Designing a minibinder against a Pseudomonadaceae acyltransferase

How does a small helical protein hold on to a surface that mixes short nonpolar side chains with long, charged ones? This site on an acyltransferase from Pseudomonadaceae sets alanines and valines, which benefit from being covered, among arginines, lysine and glutamines, which need water or polar partners. All structures and binding effects here are computed, and none of the binders has been made or measured.

Target sequence: MDESFADLTLDGLPEPQLGQDLALRLEGLDALREHGVRLIGQASRQLSIQTPDLEAPLYDNLAVEAAIKRLLLGHPRHQVRILINDSALAMRQGHRLIALAQRLTSNLLIRRPPADQQPEGSCLIVDDQALLRRTGSAPTGFVRYGDRAAVKVQQQVFDRLWASSQPDQELRRMVL

Starting binder, 64 residues: MDSSYFAIKVEELLEAIDEGDVKKAKKAVKILEKHPGFDNEEEEEDYKEIVEAAKEYIELAEKQ

This is the structural model for those sequences.
């Protein structure tokens, strides 16, 4: 009997793995957070996050913070890029990723898209294999654990938006 | 060229991919391909890269 203790959920079911051919429609903030945490926890090189306000229910938790710290401290070329439409709420909340970015300024980068190019929903891209997308403000979305072709489309969209975006002025003031 | 219009059509493409709707994705790509070029070479290159990636997705999705 083959056993993998690191891969089991609390119910004894295998935890979804990065690269697995698995796509799910997600309903509810808990599902979005759960799959986001699982994807981020399995990241090996890079994360790309596009978000309206850093979505505290999804990202303002110790598991995400710890996983991002581990990712960035594991190798000097590892990178996390965040596109945030409006950082005001995250700053008022004392969002953990804001505080982390202020300490890790070289590899945890935050930019703000131009006002006329700000998407309503959000996306999380993990390495070159997985994505989680949230459509609009409703707590619904889609996750793909392993779909390099779908990820490539999303990554190109992210990279274009990243190139047209500037460091967030509110956050830059706090650091400098 | 209207970056807002382009962004709306790209979002329609991404929604089609979310749902696995290859016909809708193909329609979105046809619209994006007919979009007038940008005045900026960097933006035009980015646009072409998105369209090329979308075509690769569609090609793979149609195979299985």
């Amino acid at each position: 009997m083959d056993e993998s203790f690191a891969d089991l959920t609390l119910d004894g079911l295998p935890e979804p793995q990065l690269g697995q051919d698995l796509a799910l429609r997600l309903e509810g903030l808990d599902a979005l957070r759960e799959h986001g945490v699982r994807l981020i926890g399995q990241a090996s090189r890079q994360l790309s996050i596009q978000t309206p306000d850093l979505e505290a229910p999804l990202y303002d938790n110790l598991a995400v913070e710890a996983a991002i710290k581990r990712l960035l401290l594991g190798h000097p070329r590892h990178q996390v890029r965040i596109l945030i439409n409006d950082s005001a709420l995250a700053m008022r909340q004392g969002h953990r990723l804001i505080a982390l970015a202020q300490r890790l300024t070289s590899n945890l980068l935050i930019r703000r898209p131009p006002a006329d190019q700000q998407p309503e929903g959000s996306c999380l891209i993990v390495d070159d294999q997985a994505l989680l997308r949230r459509t609009g403000s409703a707590p619904t979305g889609f996750v793909r654990y392993g779909d390099r072709a779908a990820v490539k489309v999303q990554q190109q969209v992210f990279d274009r938006l990243w190139a047209s975006s500037q460091p967030d002025q509110e956050l830059r003031r706090m650091v400098l | 060229m209207d970056s807002s219009y382009f962004a709306i059509k790209v979002e329609e493409l991404l929604e089609a991919i979310d749902e696995g709707d290859v016909k809708k994705a193909k329609k979105a790509v046809k619209i994006l391909e007919k979009h007038p070029g940008f005045d900026n070479e960097e933006e035009e290159e980015d646009y072409k890269e998105i369209v090329e990636a979308a075509k690769e997705y569609i090609e793979l999705a149609e195979k299985q």

The binder meets the target with its first and third helices. Each step makes one substitution in the running best, initially the starting design, and is compared with it.

What happens with F6Y, in the binder's first helix?

Prediction: The substitution is predicted to be neutral. Phenylalanine rests against target R160, whereas tyrosine, with its added hydroxyl, finds no lasting partner. Losing that contact carries no evident cost here, and the starting design stays.

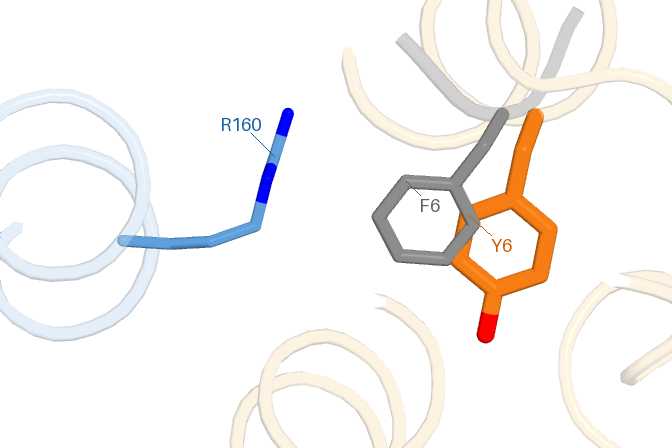
F6Y near target R160, with the old side chain in gray, the new one in orange and the target in blue. Throughout, dashed lines are the polar contacts of just the one model drawn; the text counts only contacts that most of the models share.

How does S4K, near the start of that helix, fare?

Prediction: The predicted effect is negligible. Serine forms a hydrogen bond with the backbone of target D116, while lysine only grazes that residue and forms no salt bridge despite its opposite charge. S4 is retained.

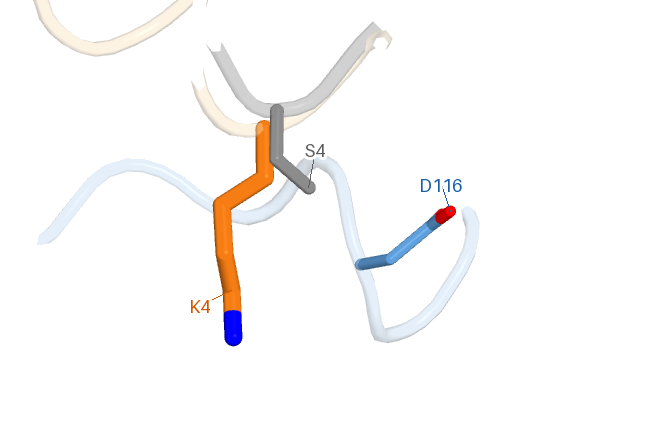
S4K beside target D116.

What does E15I do in the first helix?

Prediction: It is computed to be neutral. Glutamate lies at the fringe of target R133, and isoleucine only brushes R133 and T135. Neither side chain is much engaged, which may explain the indifference, and E15 stays.

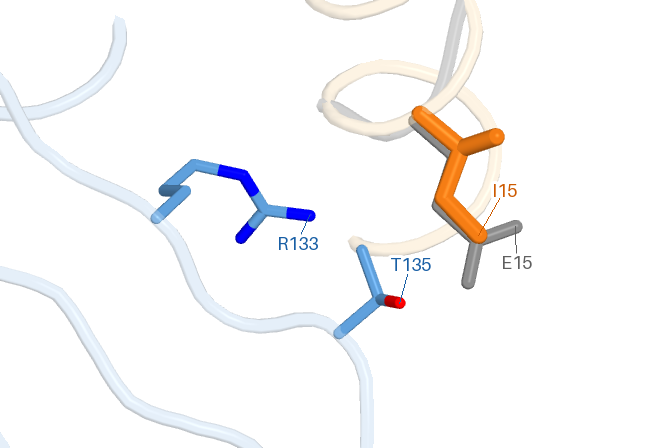
E15I with target R133 and T135.

What follows from D18A, a turn further along?

Prediction: The substitution is predicted to be beneficial, and it enters the running best. Aspartate lies against target R133 and F142, forming a salt bridge with the arginine. Alanine still touches R133, and its backbone makes a hydrogen bond to target R144, replacing the one from binder I17. Binder E15 now pairs with R133, while binder L14 gains contact with target V153 and a backbone hydrogen bond to Q154. The smaller, helix-friendly alanine may let this stretch settle better while a neighbor takes over the charge pairing.

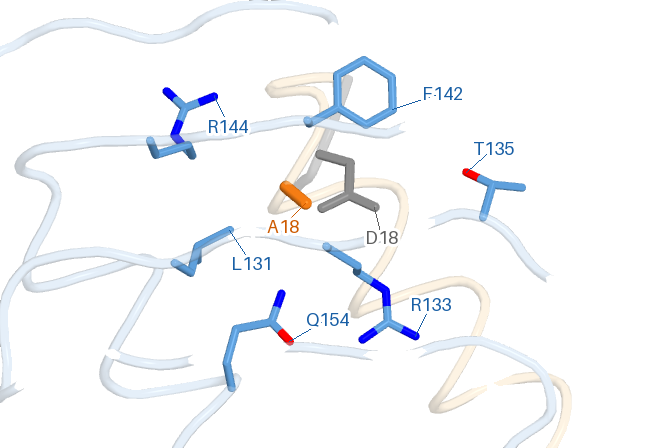
D18A among target L131, R133, T135, F142, R144 and Q154.

How does the design respond to E11R, a charge reversal in the first helix?

Prediction: The effect is predicted to be neutral, so E11 remains. Glutamate touches target P119, hydrogen bonds to the G121 backbone and forms a salt bridge with R133. Arginine merely skims target E120, and binder E15 loses its links to R133 and T135. The contacts do not explain why these losses cost so little.

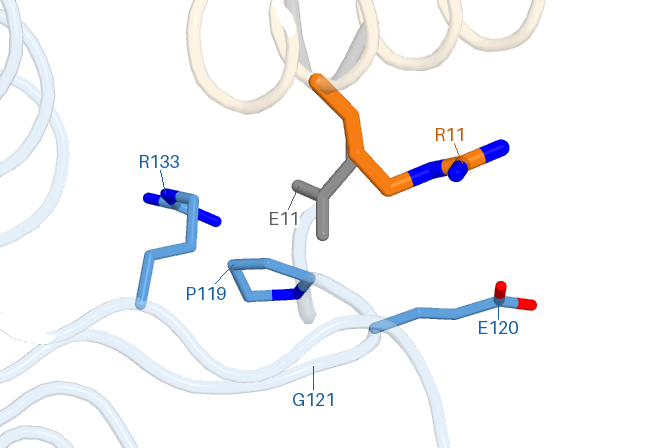
E11R with target P119, E120, G121 and R133.

What comes of Y57T, in the third helix?

Prediction: The predicted effect is strongly negative, and Y57 is kept. Tyrosine covers target A149 and A150. Threonine touches A149 and hydrogen bonds to its backbone, but no longer reaches A150. Elsewhere, binder S3 gains a hydrogen bond to target D116, and binder E15 loses its salt bridge with R133. A broad ring probably suits this low alanine patch in a way that a short polar side chain cannot match.

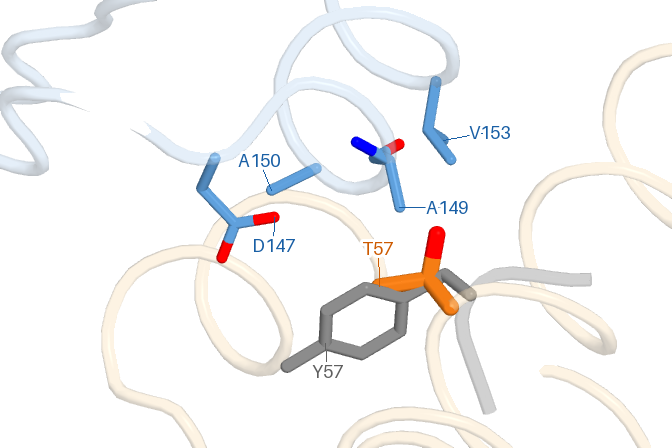
Y57T with target D147, A149, A150 and V153.

What about D46I, earlier in the third helix?

Prediction: This change is computed to be neutral and is not carried forward. Both aspartate and isoleucine lean on target R160, suggesting that the contact does not depend on a negative charge.

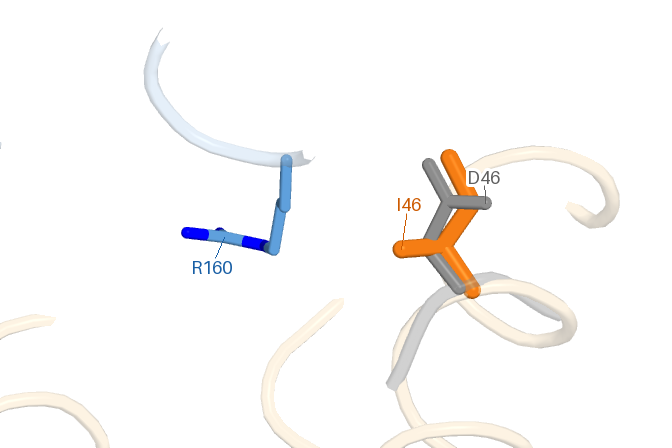
D46I beside target R160.

What does G20W do in the loop after the first helix?

Prediction: It is computed to be highly unfavorable, so glycine stays. Glycine scarcely meets target R144, whereas tryptophan spreads over target A23, L24, F142 and R144. However, binder A18 loses its backbone hydrogen bond to R144. The bulky ring may displace the helix end, or the loop may need a backbone shape that glycine adopts more easily.

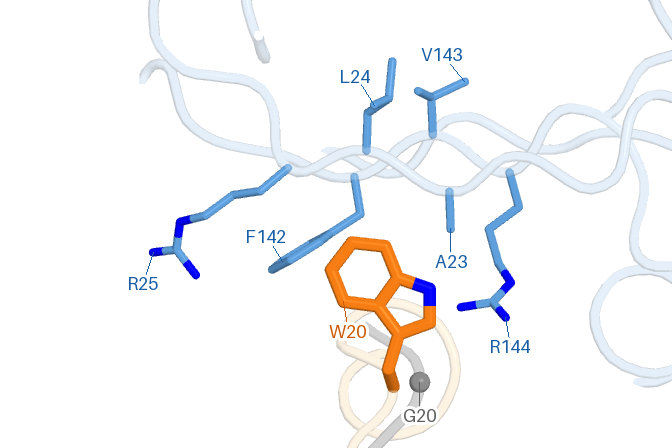
G20W among target A23, L24, R25, F142, V143 and R144.

How does I17V, in the first helix, turn out?

Prediction: The predicted effect is negligible. Valine, one carbon smaller, preserves isoleucine's contacts with target A150 and V153 and adds a backbone hydrogen bond to R144. Binder L13 also comes to touch V153. Either branched nonpolar residue seems to serve, and I17 is retained.

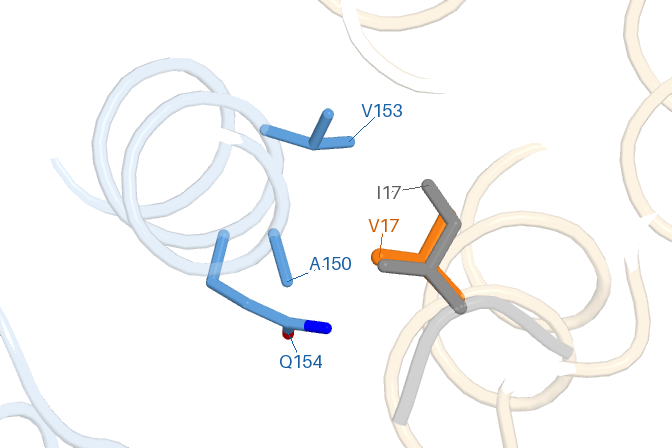
I17V with target A150, V153 and Q154.

What is the effect of E56Y, in the third helix?

Prediction: It is predicted to be neutral, leaving E56 in place. Glutamate forms a salt bridge with target K152, while tyrosine makes no persistent contact. The bridge between binder E15 and target R133 also disappears. These charge pairs may contribute little because water competes for both partners.

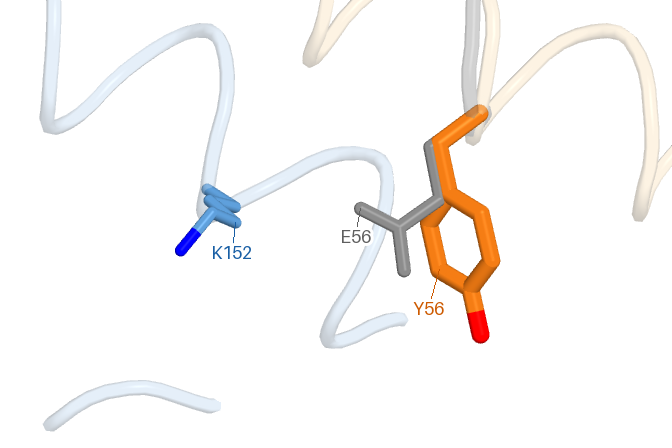
E56Y near target K152.

What does F6Y do now that the binder carries D18A?

Prediction: It is again computed to be neutral. In this background neither ring holds a stable contact with the target, so there appears to be little to gain or lose. F6 stays.

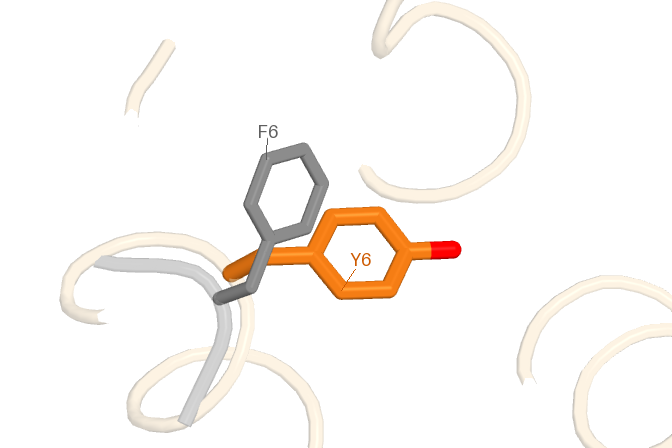
F6Y, with no target residue near enough to be drawn.

How does E49Y, in the third helix, compare?

Prediction: The substitution is predicted to be neutral and is set aside. Glutamate and tyrosine both make only glancing contact with target Q156, so the larger ring adds little to the interface.

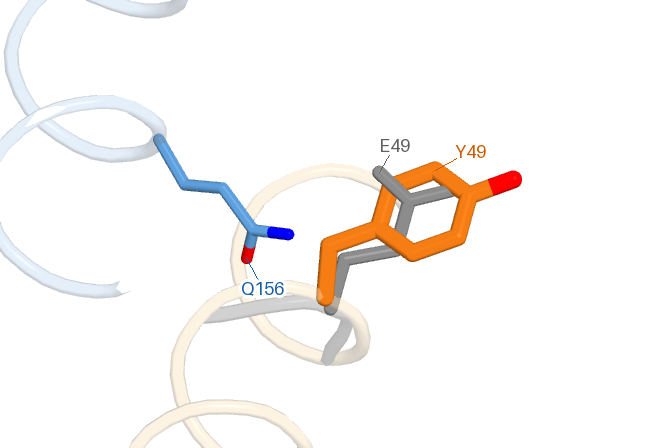
E49Y beside target Q156.

What happens with L14A, on the target-facing side of the first helix?

Prediction: The predicted effect is positive, and L14A joins D18A in the running best. Leucine presses against target R133, V153, Q154 and V157, while alanine keeps only the backbone hydrogen bond to Q154. Binder E15 loses its links to R133 and T135, but binder S4, F6 and A7 now rest against target D116, R160 and Q117, respectively. Removing bulk here plausibly lets the beginning of the helix lie closer to the target.

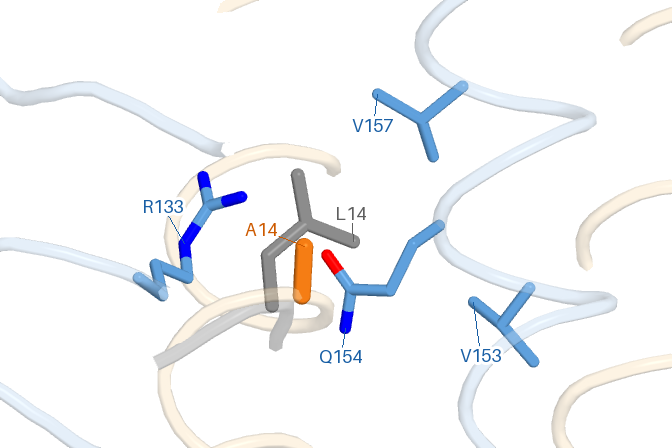
L14A with target R133, V153, Q154 and V157.

What does E43Q, which removes a charge from the third helix, bring?

Prediction: It is predicted to be deleterious, and E43 is kept. Neither glutamate nor glutamine has a sustained contact with the target, so the interface contacts offer no explanation.

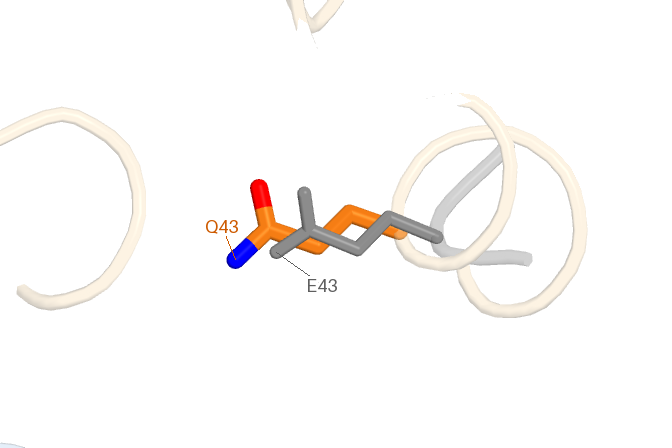
E43Q, with no target residue close enough to show.

How does F6Y fare with both D18A and L14A present?

Prediction: Here it is computed to be unfavorable, so F6 remains. Phenylalanine sits against target R160, and tyrosine gives up that contact. Binder Y47 instead touches and hydrogen bonds to R160, while binder E19 loses its backbone hydrogen bond to target R144. Since losing the R160 contact is tolerated in the starting design, the penalty may reflect a wider shift in how this version sits.

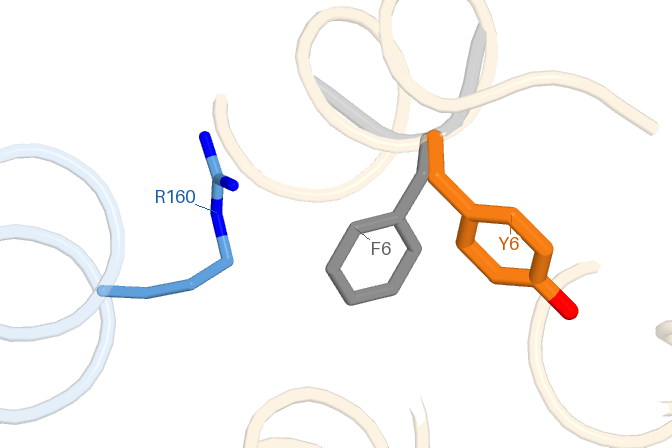
F6Y shown with target R160.

What results from L60Y, late in the third helix?

Prediction: The predicted effect is negligible. Leucine hardly reaches target A149, and tyrosine makes fuller contact with it, but the added coverage brings no clear benefit. L60 stays.

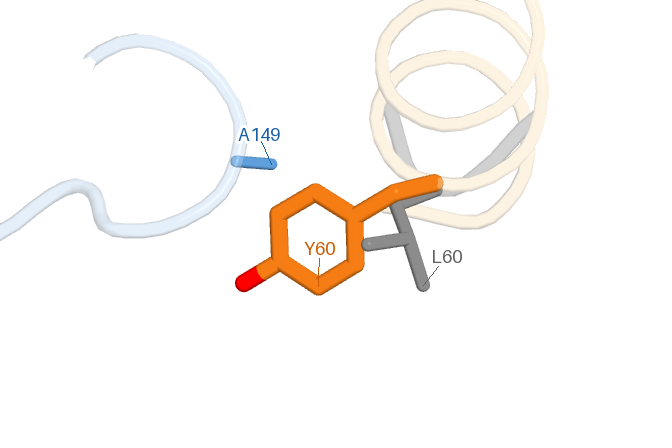
L60Y beside target A149.

The best design overall carries D18A and L14A, and its predicted binding is far better than that of the starting design.

Final sequence: MDSSYFAIKVEELAEAIAEGDVKKAKKAVKILEKHPGFDNEEEEEDYKEIVEAAKEYIELAEKQ

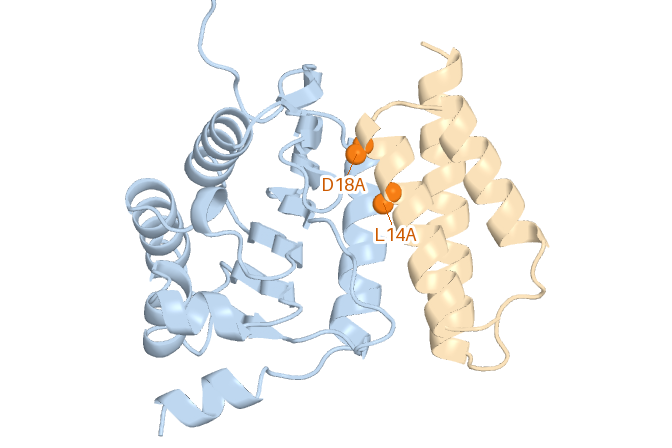
The final complex, with the target in pale blue, the binder in pale orange and the side chains changed by L14A and D18A as orange spheres.

What, then, does this target want from a binder? The predictions favor nonpolar coverage of its helical face. Binder V10 and I50 meet target V157, binder I17 and A53 meet V153, and binder Y57 spans A149 and A150. The tyrosine ring at 57 is strongly preferred to threonine, while position 17 accepts isoleucine or valine. At binder positions 14 and 18, the predictions favor small alanines, with the backbone there hydrogen bonding to target Q154 and R144.

Salt bridges from binder E11 to target R133 and from binder E56 to target K152 are present, but each appears dispensable where tried. The predictions favor keeping phenylalanine at 6 once both alanines are in place, glutamate at 43 and glycine at 20. They weigh most heavily against trading the ring at 57 for a short polar side chain and against putting a bulky tryptophan in the loop at 20.